Side-chain changes in a minibinder against the dystrophin CH domain

Target, the calponin-homology (CH) domain of human dystrophin: DVQKKTFTKWVNAQFSKFGKQHIENLFSDLQDGRRLLDLLEGLTGQKLPKEKGSTRVHALNNVNKALRVLQNNNVDLVNIGSTDIVDGNHKLTLGLIWNIILHWQ

Starting minibinder, 70 residues: SRERLENAVFNALNEPEFQALIERFAGADAREKIEIGREILKLLGLTVNAEEERFFIRTVDKYAKAFYHS

In silico complex, binder last:
Amino acid sequence: DVQKKTFTKWVNAQFSKFGKQHIENLFSDLQDGRRLLDLLEGLTGQKLPKEKGSTRVHALNNVNKALRVLQNNNVDLVNIGSTDIVDGNHKLTLGLIWNIILHWQ
Amino acid sequence: SRERLENAVFNALNEPEFQALIERFAGADAREKIEIGREILKLLGLTVNAEEERFFIRTVDKYAKAFYHS
């Protein structure tokens, strides 16, 4: 659980810097892609509009946008797809955040 | 090869012996960080050249700083 605690702390430190609300659960709170877009907006300075709905397709679109932003910033996540994040896969969600930390920290 | 080193850190994060070394690393000066980084490499069973050693230590430093706010 050290990974979950450490990565959540890092993400919330960024949100504090950006004036955004903290997350409580890394795995569930990132599933709709909205908080991931908030994070990347603060890290990149790029406006990243979110889908206006809350269906699974909207969540997948949000996460796909986040993954494209990461690829454009030279963070290539070969084995992590948007379905993995939307489904709350623990290892792949942690892997996603790990690669964000490595790039921006 | 760099991905290998990053993955090794990621996979070790929950290990108590690794966390003990990270705690020491986080409080260390630059010289001590090199020495502790080598202890971590030994713990993980990694054989590296000089460039890989520097990269590994930098990766560990990124993790340590992420935990403490930089």
């Amino acid at each position: 659980d050290v990974q979950k605690k450490t990565f959540t702390k890092w993400v919330n430190a960024q949100f504090s810097k950006f004036g955004k609300q903290h997350i409580e659960n890394l795995f569930s709170d990132l599933q709709d892609g909205r908080r991931l877009l908030d994070l990347l907006e603060g890290l990149t300075g790029q406006k990243l509009p979110k889908e206006k709905g809350s269906t699974r397709v909207h969540a997948l679109n949000n996460v796909n946008k986040a993954l494209r932003v990461l690829q454009n910033n030279n963070v290539d996540l070969v084995n992590i797809g948007s379905t993995d994040i939307v489904d709350g896969n623990h290892k792949l969600t942690l892997g996603l955040i790990w690669n964000i930390i490595l790039h921006w920290q | 090869s760099r991905e290998r080193l990053e993955n090794a850190v990621f996979n070790a994060l929950n290990e108590p012996e690794f966390q003990a070394l990270i705690e020491r690393f986080a409080g260390a000066d630059a010289r001590e960080k090199i020495e502790i980084g080598r202890e971590i490499l030994k713990l993980l069973g990694l054989t590296v050249n000089a460039e890989e050693e520097r990269f590994f230590i930098r990766t560990v430093d990124k993790y340590a700083k992420a935990f403490y706010h930089s």

The site is mostly helical and joins two stretches of the target: V2, Q3, T6 and F7 near its N-terminus, and L94, G95, W98, L102 and Q105 near its C-terminus. The binder meets it mainly with helices 1 and 4. All structures and binding outcomes here are computed from modelled interfaces, not measured. Each mutant is made from the current lead, the best binder so far, beginning with the starting design.

The first mutant is F67D, in helix 4, where the phenylalanine rests against target T6. Prediction for F67D: probably a far worse binder. The model cannot place it reliably on the target. A carboxylate may be costly to strip of water at this spot, though there are no dependable contacts to check that against.

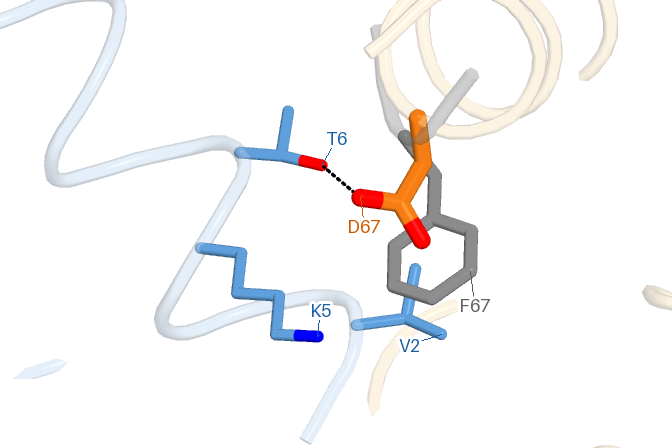
F67D near target V2, K5 and T6, with the old binder overlaid on the new pose, the old side chain gray, the new one orange and target residues blue. Throughout, dashed lines are the polar contacts of just the one model drawn; only those that persist from model to model count as bonds in the text.

A66Y enlarges a helix 4 alanine that touches target Q105. Given A66Y, the mutant is expected to fall far short of the current lead in binding. Its position on the target is uncertain. I suspect the ring needs more room than this part of the interface offers.

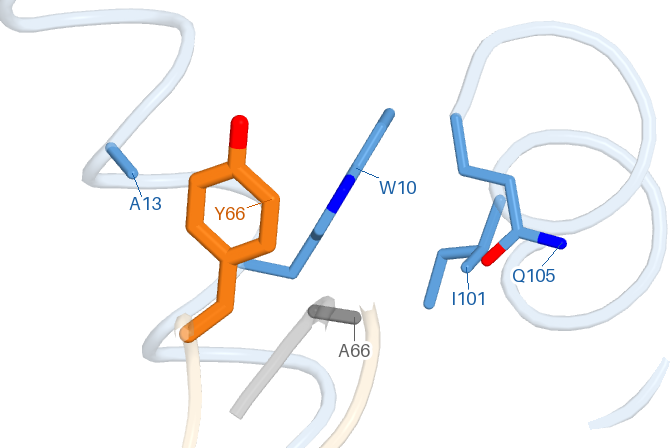
A66Y with target W10, A13, I101 and Q105.

K62T replaces a helix 4 lysine that hydrogen-bonds to the backbone of target L102. As I read the prediction, K62T is a loss for binding. The threonine touches target Q105 but lacks the hydrogen bond. Binder F10 also loses its packing with target G95, and binder N14 with target Q3. A short, branched side chain probably cannot reach target L102.

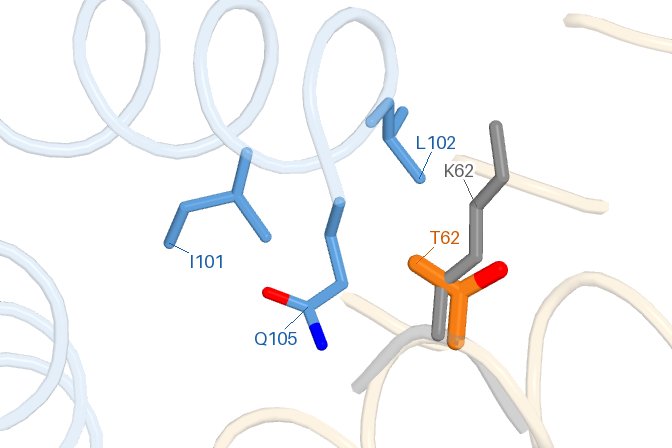
K62T with target I101, L102 and Q105.

S70Q lengthens the binder's last residue, a loop serine with no steady target contact. In the S70Q mutant, the predicted hold on the target is about unchanged. The glutamine only grazes target K9, likely too peripheral a contact to matter. The starting design remains the lead.

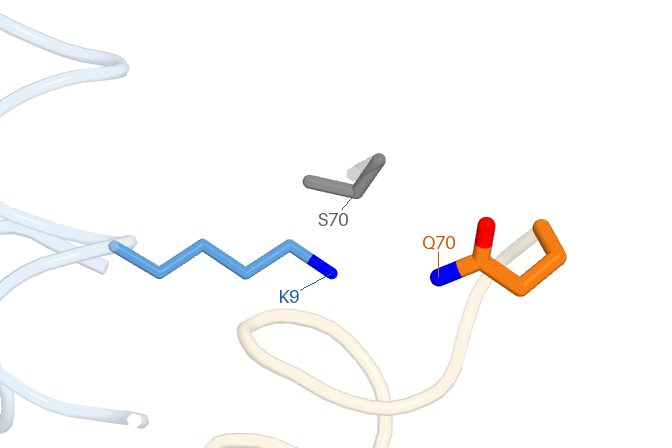
S70Q beside target K9, with the old binder overlaid on the new pose.

E3R and L13Q come together in helix 1. Binder E3 has no regular partner, while L13 lies against target Q3 and F7. With both changes made, recognition of the target is predicted to improve greatly, and this mutant becomes the current lead. Binder R3 forms a salt bridge with target D76 and hydrogen-bonds to that residue's backbone and to target N99. Binder Q13 keeps the leucine's packing and adds a hydrogen bond to target Q3, and binder F10 now reaches target K91. An amide plausibly suits a partly polar patch better than leucine does, but the credit cannot be divided between the changes.

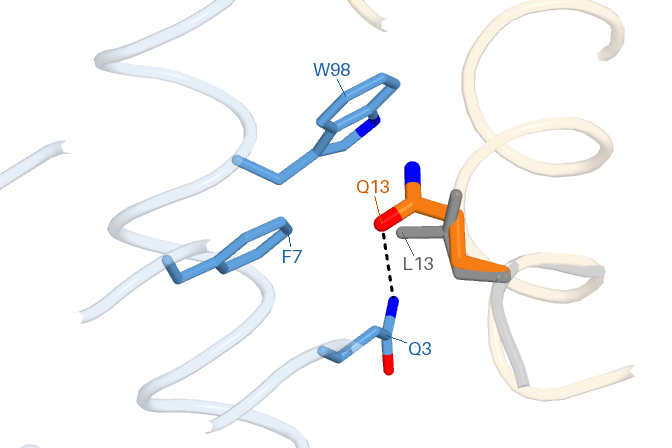
L13Q with target Q3, F7 and W98.

Next are F10L and N14R. Binder F10, in helix 1, nestles among target Q3, F7, K91, L94, G95 and W98. Binder N14, in the following loop, hydrogen-bonds to target D1 and the backbone of target V2 and Q3. For the binder carrying both, modelled association is strongly disfavored relative to the current lead. Leucine keeps the backbone hydrogen bond to target Q3, but its packing shrinks to target F7 and W98. Arginine pairs with target D1 and bonds to target Q3, yet gives up the bonds to the target backbone. Binder R3 also loses its salt bridge and its bond to target N99, and binder Q19 leaves target V2. An underfilled pocket, a loosened loop or both could be responsible.

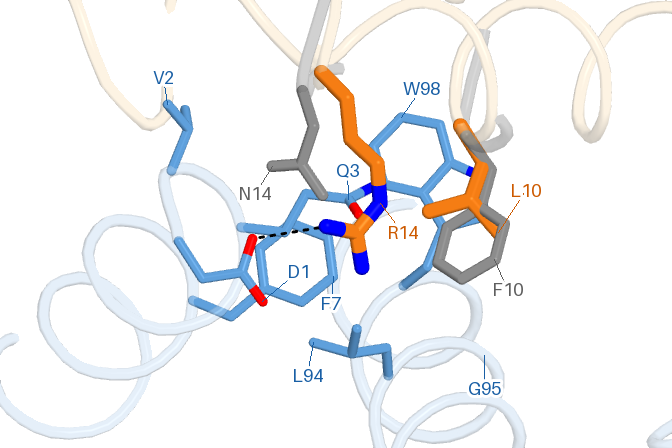
F10L and N14R with target D1, V2, Q3, F7, L94, G95 and W98.

R3D and F67N alter the helix 1 arginine that engages target D76 and N99, and the helix 4 ring that now touches target T6, F7 and W10. Prediction for the pair: probably a better binder. Both are carried forward. Binder D3 makes no lasting contact, N67 touches and hydrogen-bonds to target T6, and binder K65 picks up target Q105. The arginine's contacts are evidently dispensable. A neutral amide may suit the threonine hydroxyl, although neither change is tested alone.

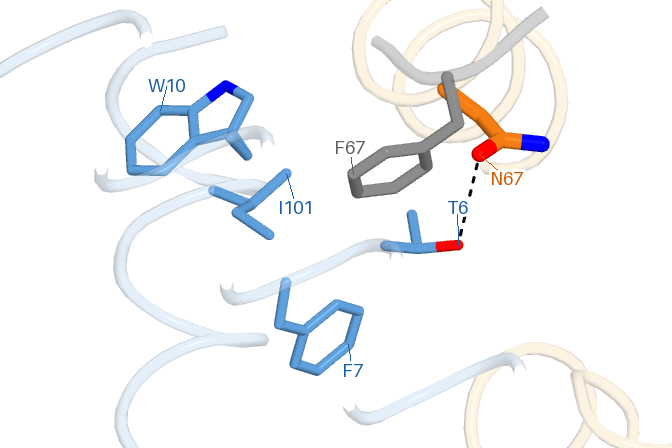
F67N with target T6, F7, W10 and I101.

Q19W replaces the helix 2 glutamine that leans on target V2. Given Q19W, binding is expected to fall well below that of the current lead. No trustworthy arrangement of the complex emerges. The rigid indole may be too bulky beside the target's N-terminus.

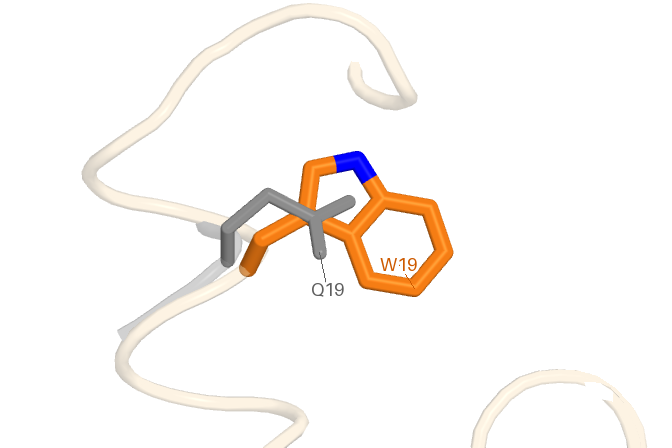
Q19W, with the old binder overlaid on the new pose.

F10N and N14M return to the binder's ring between target F7 and W98 and its loop amide bonded to target D1, V2 and Q3. The way I see the modelling, this pair is a large loss for binding. The binder finds no settled position. Asparagine is a small, polar substitute for a phenyl ring, and methionine cannot reproduce an amide's hydrogen bonds, so either could do the damage.

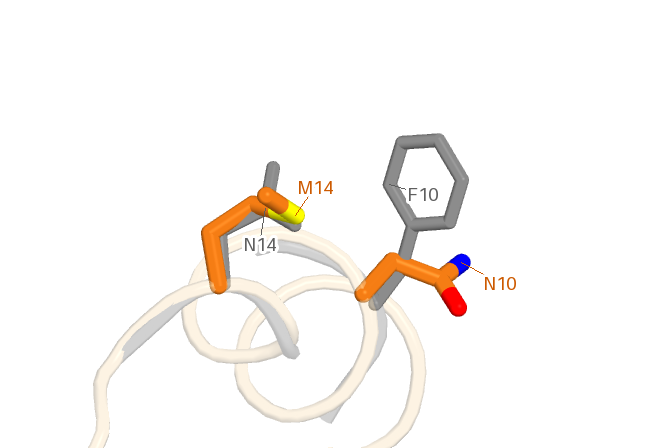
F10N and N14M, with the old binder overlaid on the new pose.

K62S and Y63K change neighbors in helix 4. The lysine lies along target L102 and bonds to its backbone, and the tyrosine touches target T6 and W98. In this mutant, the computed hold on the target is far weaker. Its placement is too doubtful to read contacts from. Serine may lack reach, as threonine seems to, while the new lysine puts a charge where a ring covered the target's tryptophan.

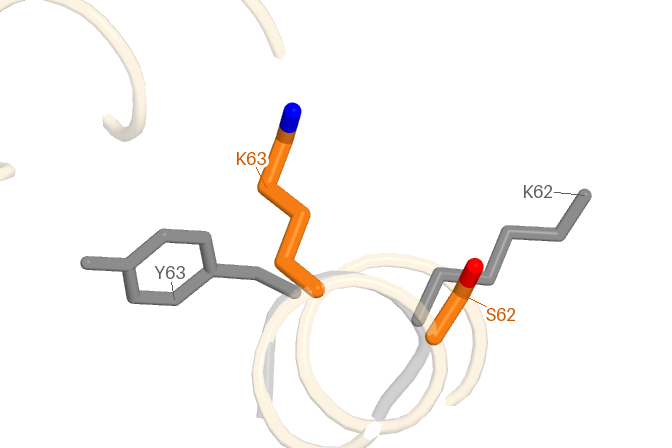
K62S and Y63K, with the old binder overlaid on the new pose.

S70Q comes up again on the current lead, whose terminal serine still has no steady partner. Should S70Q be made, recognition is predicted to continue much as before. The glutamine now lies against target K9 and A13, while binder K65 loses target Q105. These shifts at the rim may cancel, and the serine stays.

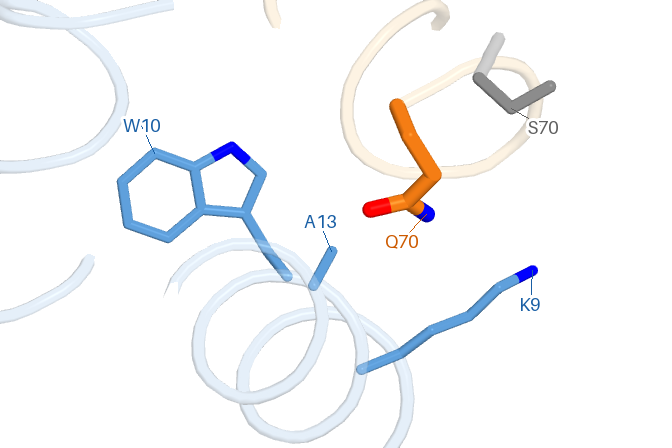
S70Q with target K9, W10 and A13.

N11L and N67E each remove a hydrogen-bonding amide: N11 in helix 1 bonds to target K91, and N67 in helix 4 to target T6. For the binder carrying them, predicted association is much less favorable than for the current lead. The model offers no dependable complex. Leucine's side chain cannot hydrogen-bond, and glutamate puts an acid at binder position 67, as F67D does. That parallel is suggestive but does not isolate the cause.

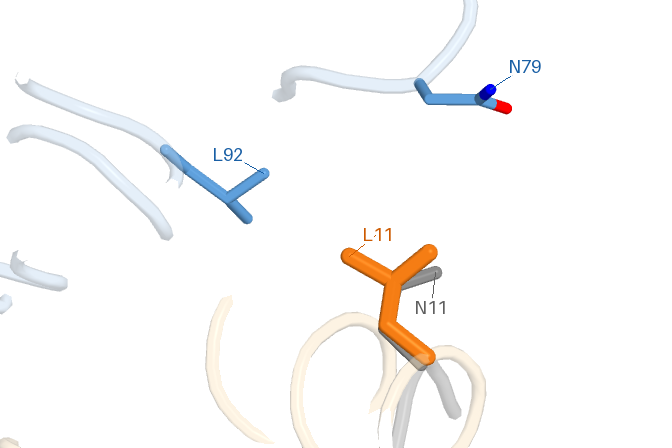
N11L near target N79 and L92, with the old binder overlaid on the new pose.

E6W and Y63L flank target W98. Binder E6, in helix 1, bonds to it through the binder's backbone and touches target L102, while binder Y63 meets it and target T6 from helix 4. Prediction for E6W with Y63L: probably a much worse binder. The docking is unresolved. Tryptophan might crowd one side of target W98, or leucine might leave a gap on the other.

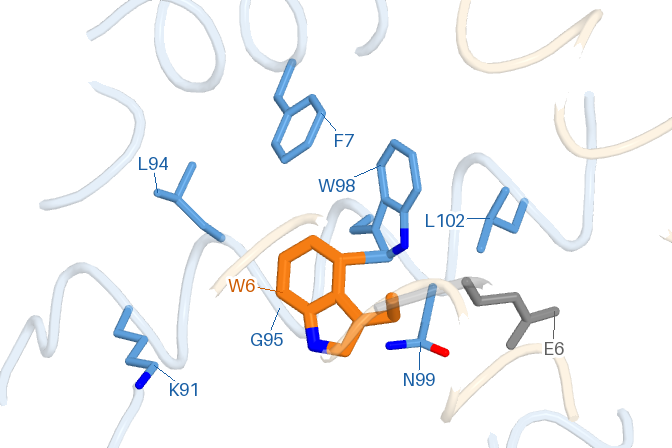
E6W with target F7, K91, L94, G95, W98, N99 and L102.

N67A trims the helix 4 asparagine that touches and hydrogen-bonds to target T6. Given N67A, the mutant is expected to slightly surpass the current lead in binding, and it takes over as lead. The contact with target T6 goes, and the alanine's backbone hydrogen-bonds to target K9. The amide is therefore not required. Alanine's preference for helices may steady the end of helix 4.

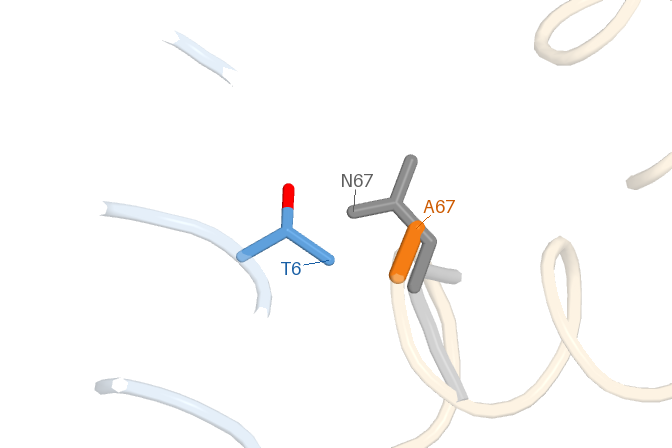
N67A beside target T6.

K62L and K65N replace helix 4 lysines. Binder K62 touches target L102 and bonds to the backbone of target L102 and Q105, and binder K65 rests against target Q105. As I read the prediction, the pair is a non-event for binding, and it is not kept. Leucine sits against target L102 and Q105, while asparagine just brushes the latter. Nonpolar packing may make up for the lost hydrogen bonds, provided the side chain still reaches target L102.

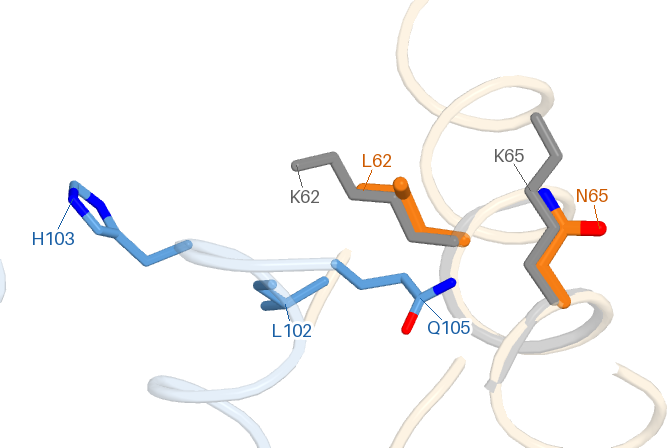
K62L and K65N with target L102, H103 and Q105.

K65E reverses the charge of the helix 4 lysine beside target Q105. In the K65E mutant, the modelled hold on the target is weaker. Glutamate still touches target Q105, but the backbone bond from binder A67 to target K9 disappears. The acid may shift the end of the helix, though the contacts do not show why.

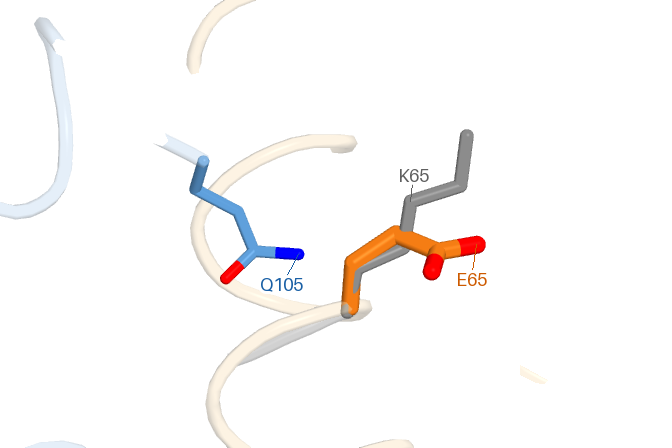
K65E beside target Q105.

F10T and K65Y alter the helix 1 ring in the pocket by target F7 and W98, and the helix 4 lysine at target Q105. Should both be made, recognition is expected to deteriorate sharply. No clear binding mode remains. Threonine is probably too small for the pocket, but the tyrosine could also contribute.

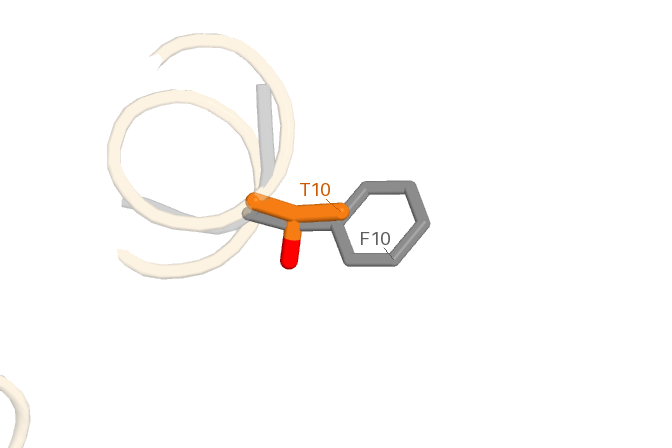
F10T, with the old binder overlaid on the new pose.

F10S and S70E change that same ring and the terminal serine, which in the current lead touches target W10. For the binder carrying this pair, computed association is heavily disfavored relative to the lead. The model cannot seat it with any certainty. Serine would leave the pocket largely empty, which seems the likelier cause, although the glutamate is not tested separately.

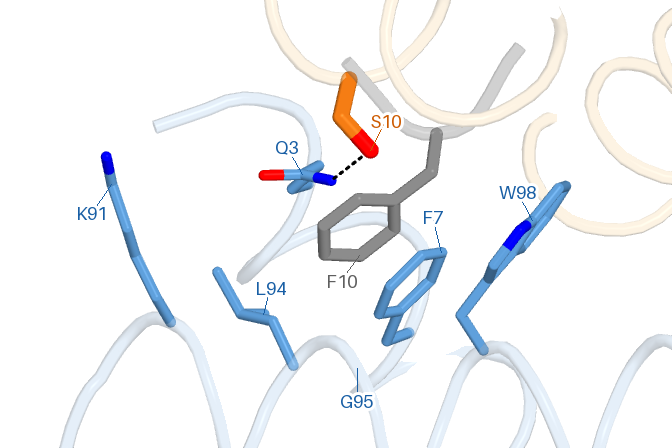
F10S with target Q3, F7, K91, L94, G95 and W98.

The best design overall is the lead produced by N67A. It differs from the start by E3D, L13Q and F67A, and is predicted to bind far better, with a confidently modelled interface.

Final sequence: SRDRLENAVFNAQNEPEFQALIERFAGADAREKIEIGREILKLLGLTVNAEEERFFIRTVDKYAKAAYHS

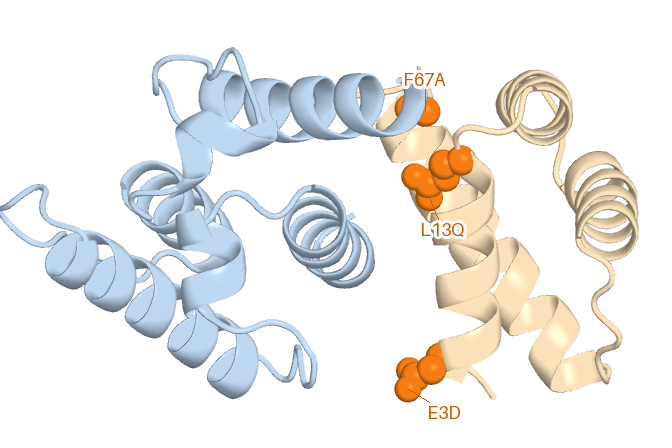
The whole final complex, with the target pale blue, the binder pale orange and the side chains that differ from the start as orange spheres.

The predictions favor a binder built around F10, whose ring fills the pocket lined by target Q3, F7, K91, L94, G95 and W98. Every mutant with a smaller residue there fares far worse, although each also carries a second change. Binder E6, V9, T59 and Y63 surround target W98, and both mutants that replace the Y63 ring do poorly, again alongside other changes. Toward the target's N-terminus, the favored design uses amides: Q13 bonding to target Q3, N14 holding target D1 and the adjoining backbone, and Q19 against target V2.

Along helix 4, the predictions favor lysine or perhaps leucine at position 62, long enough to reach target L102, and small, neutral residues at 66 and 67, with alanine the best tried. Binder position 3 needs no target contact, and position 70 accepts serine or glutamine. The predictions argue against large aromatics at binder positions 19 and 66, short polar side chains at 62, and acids at 65 and 67.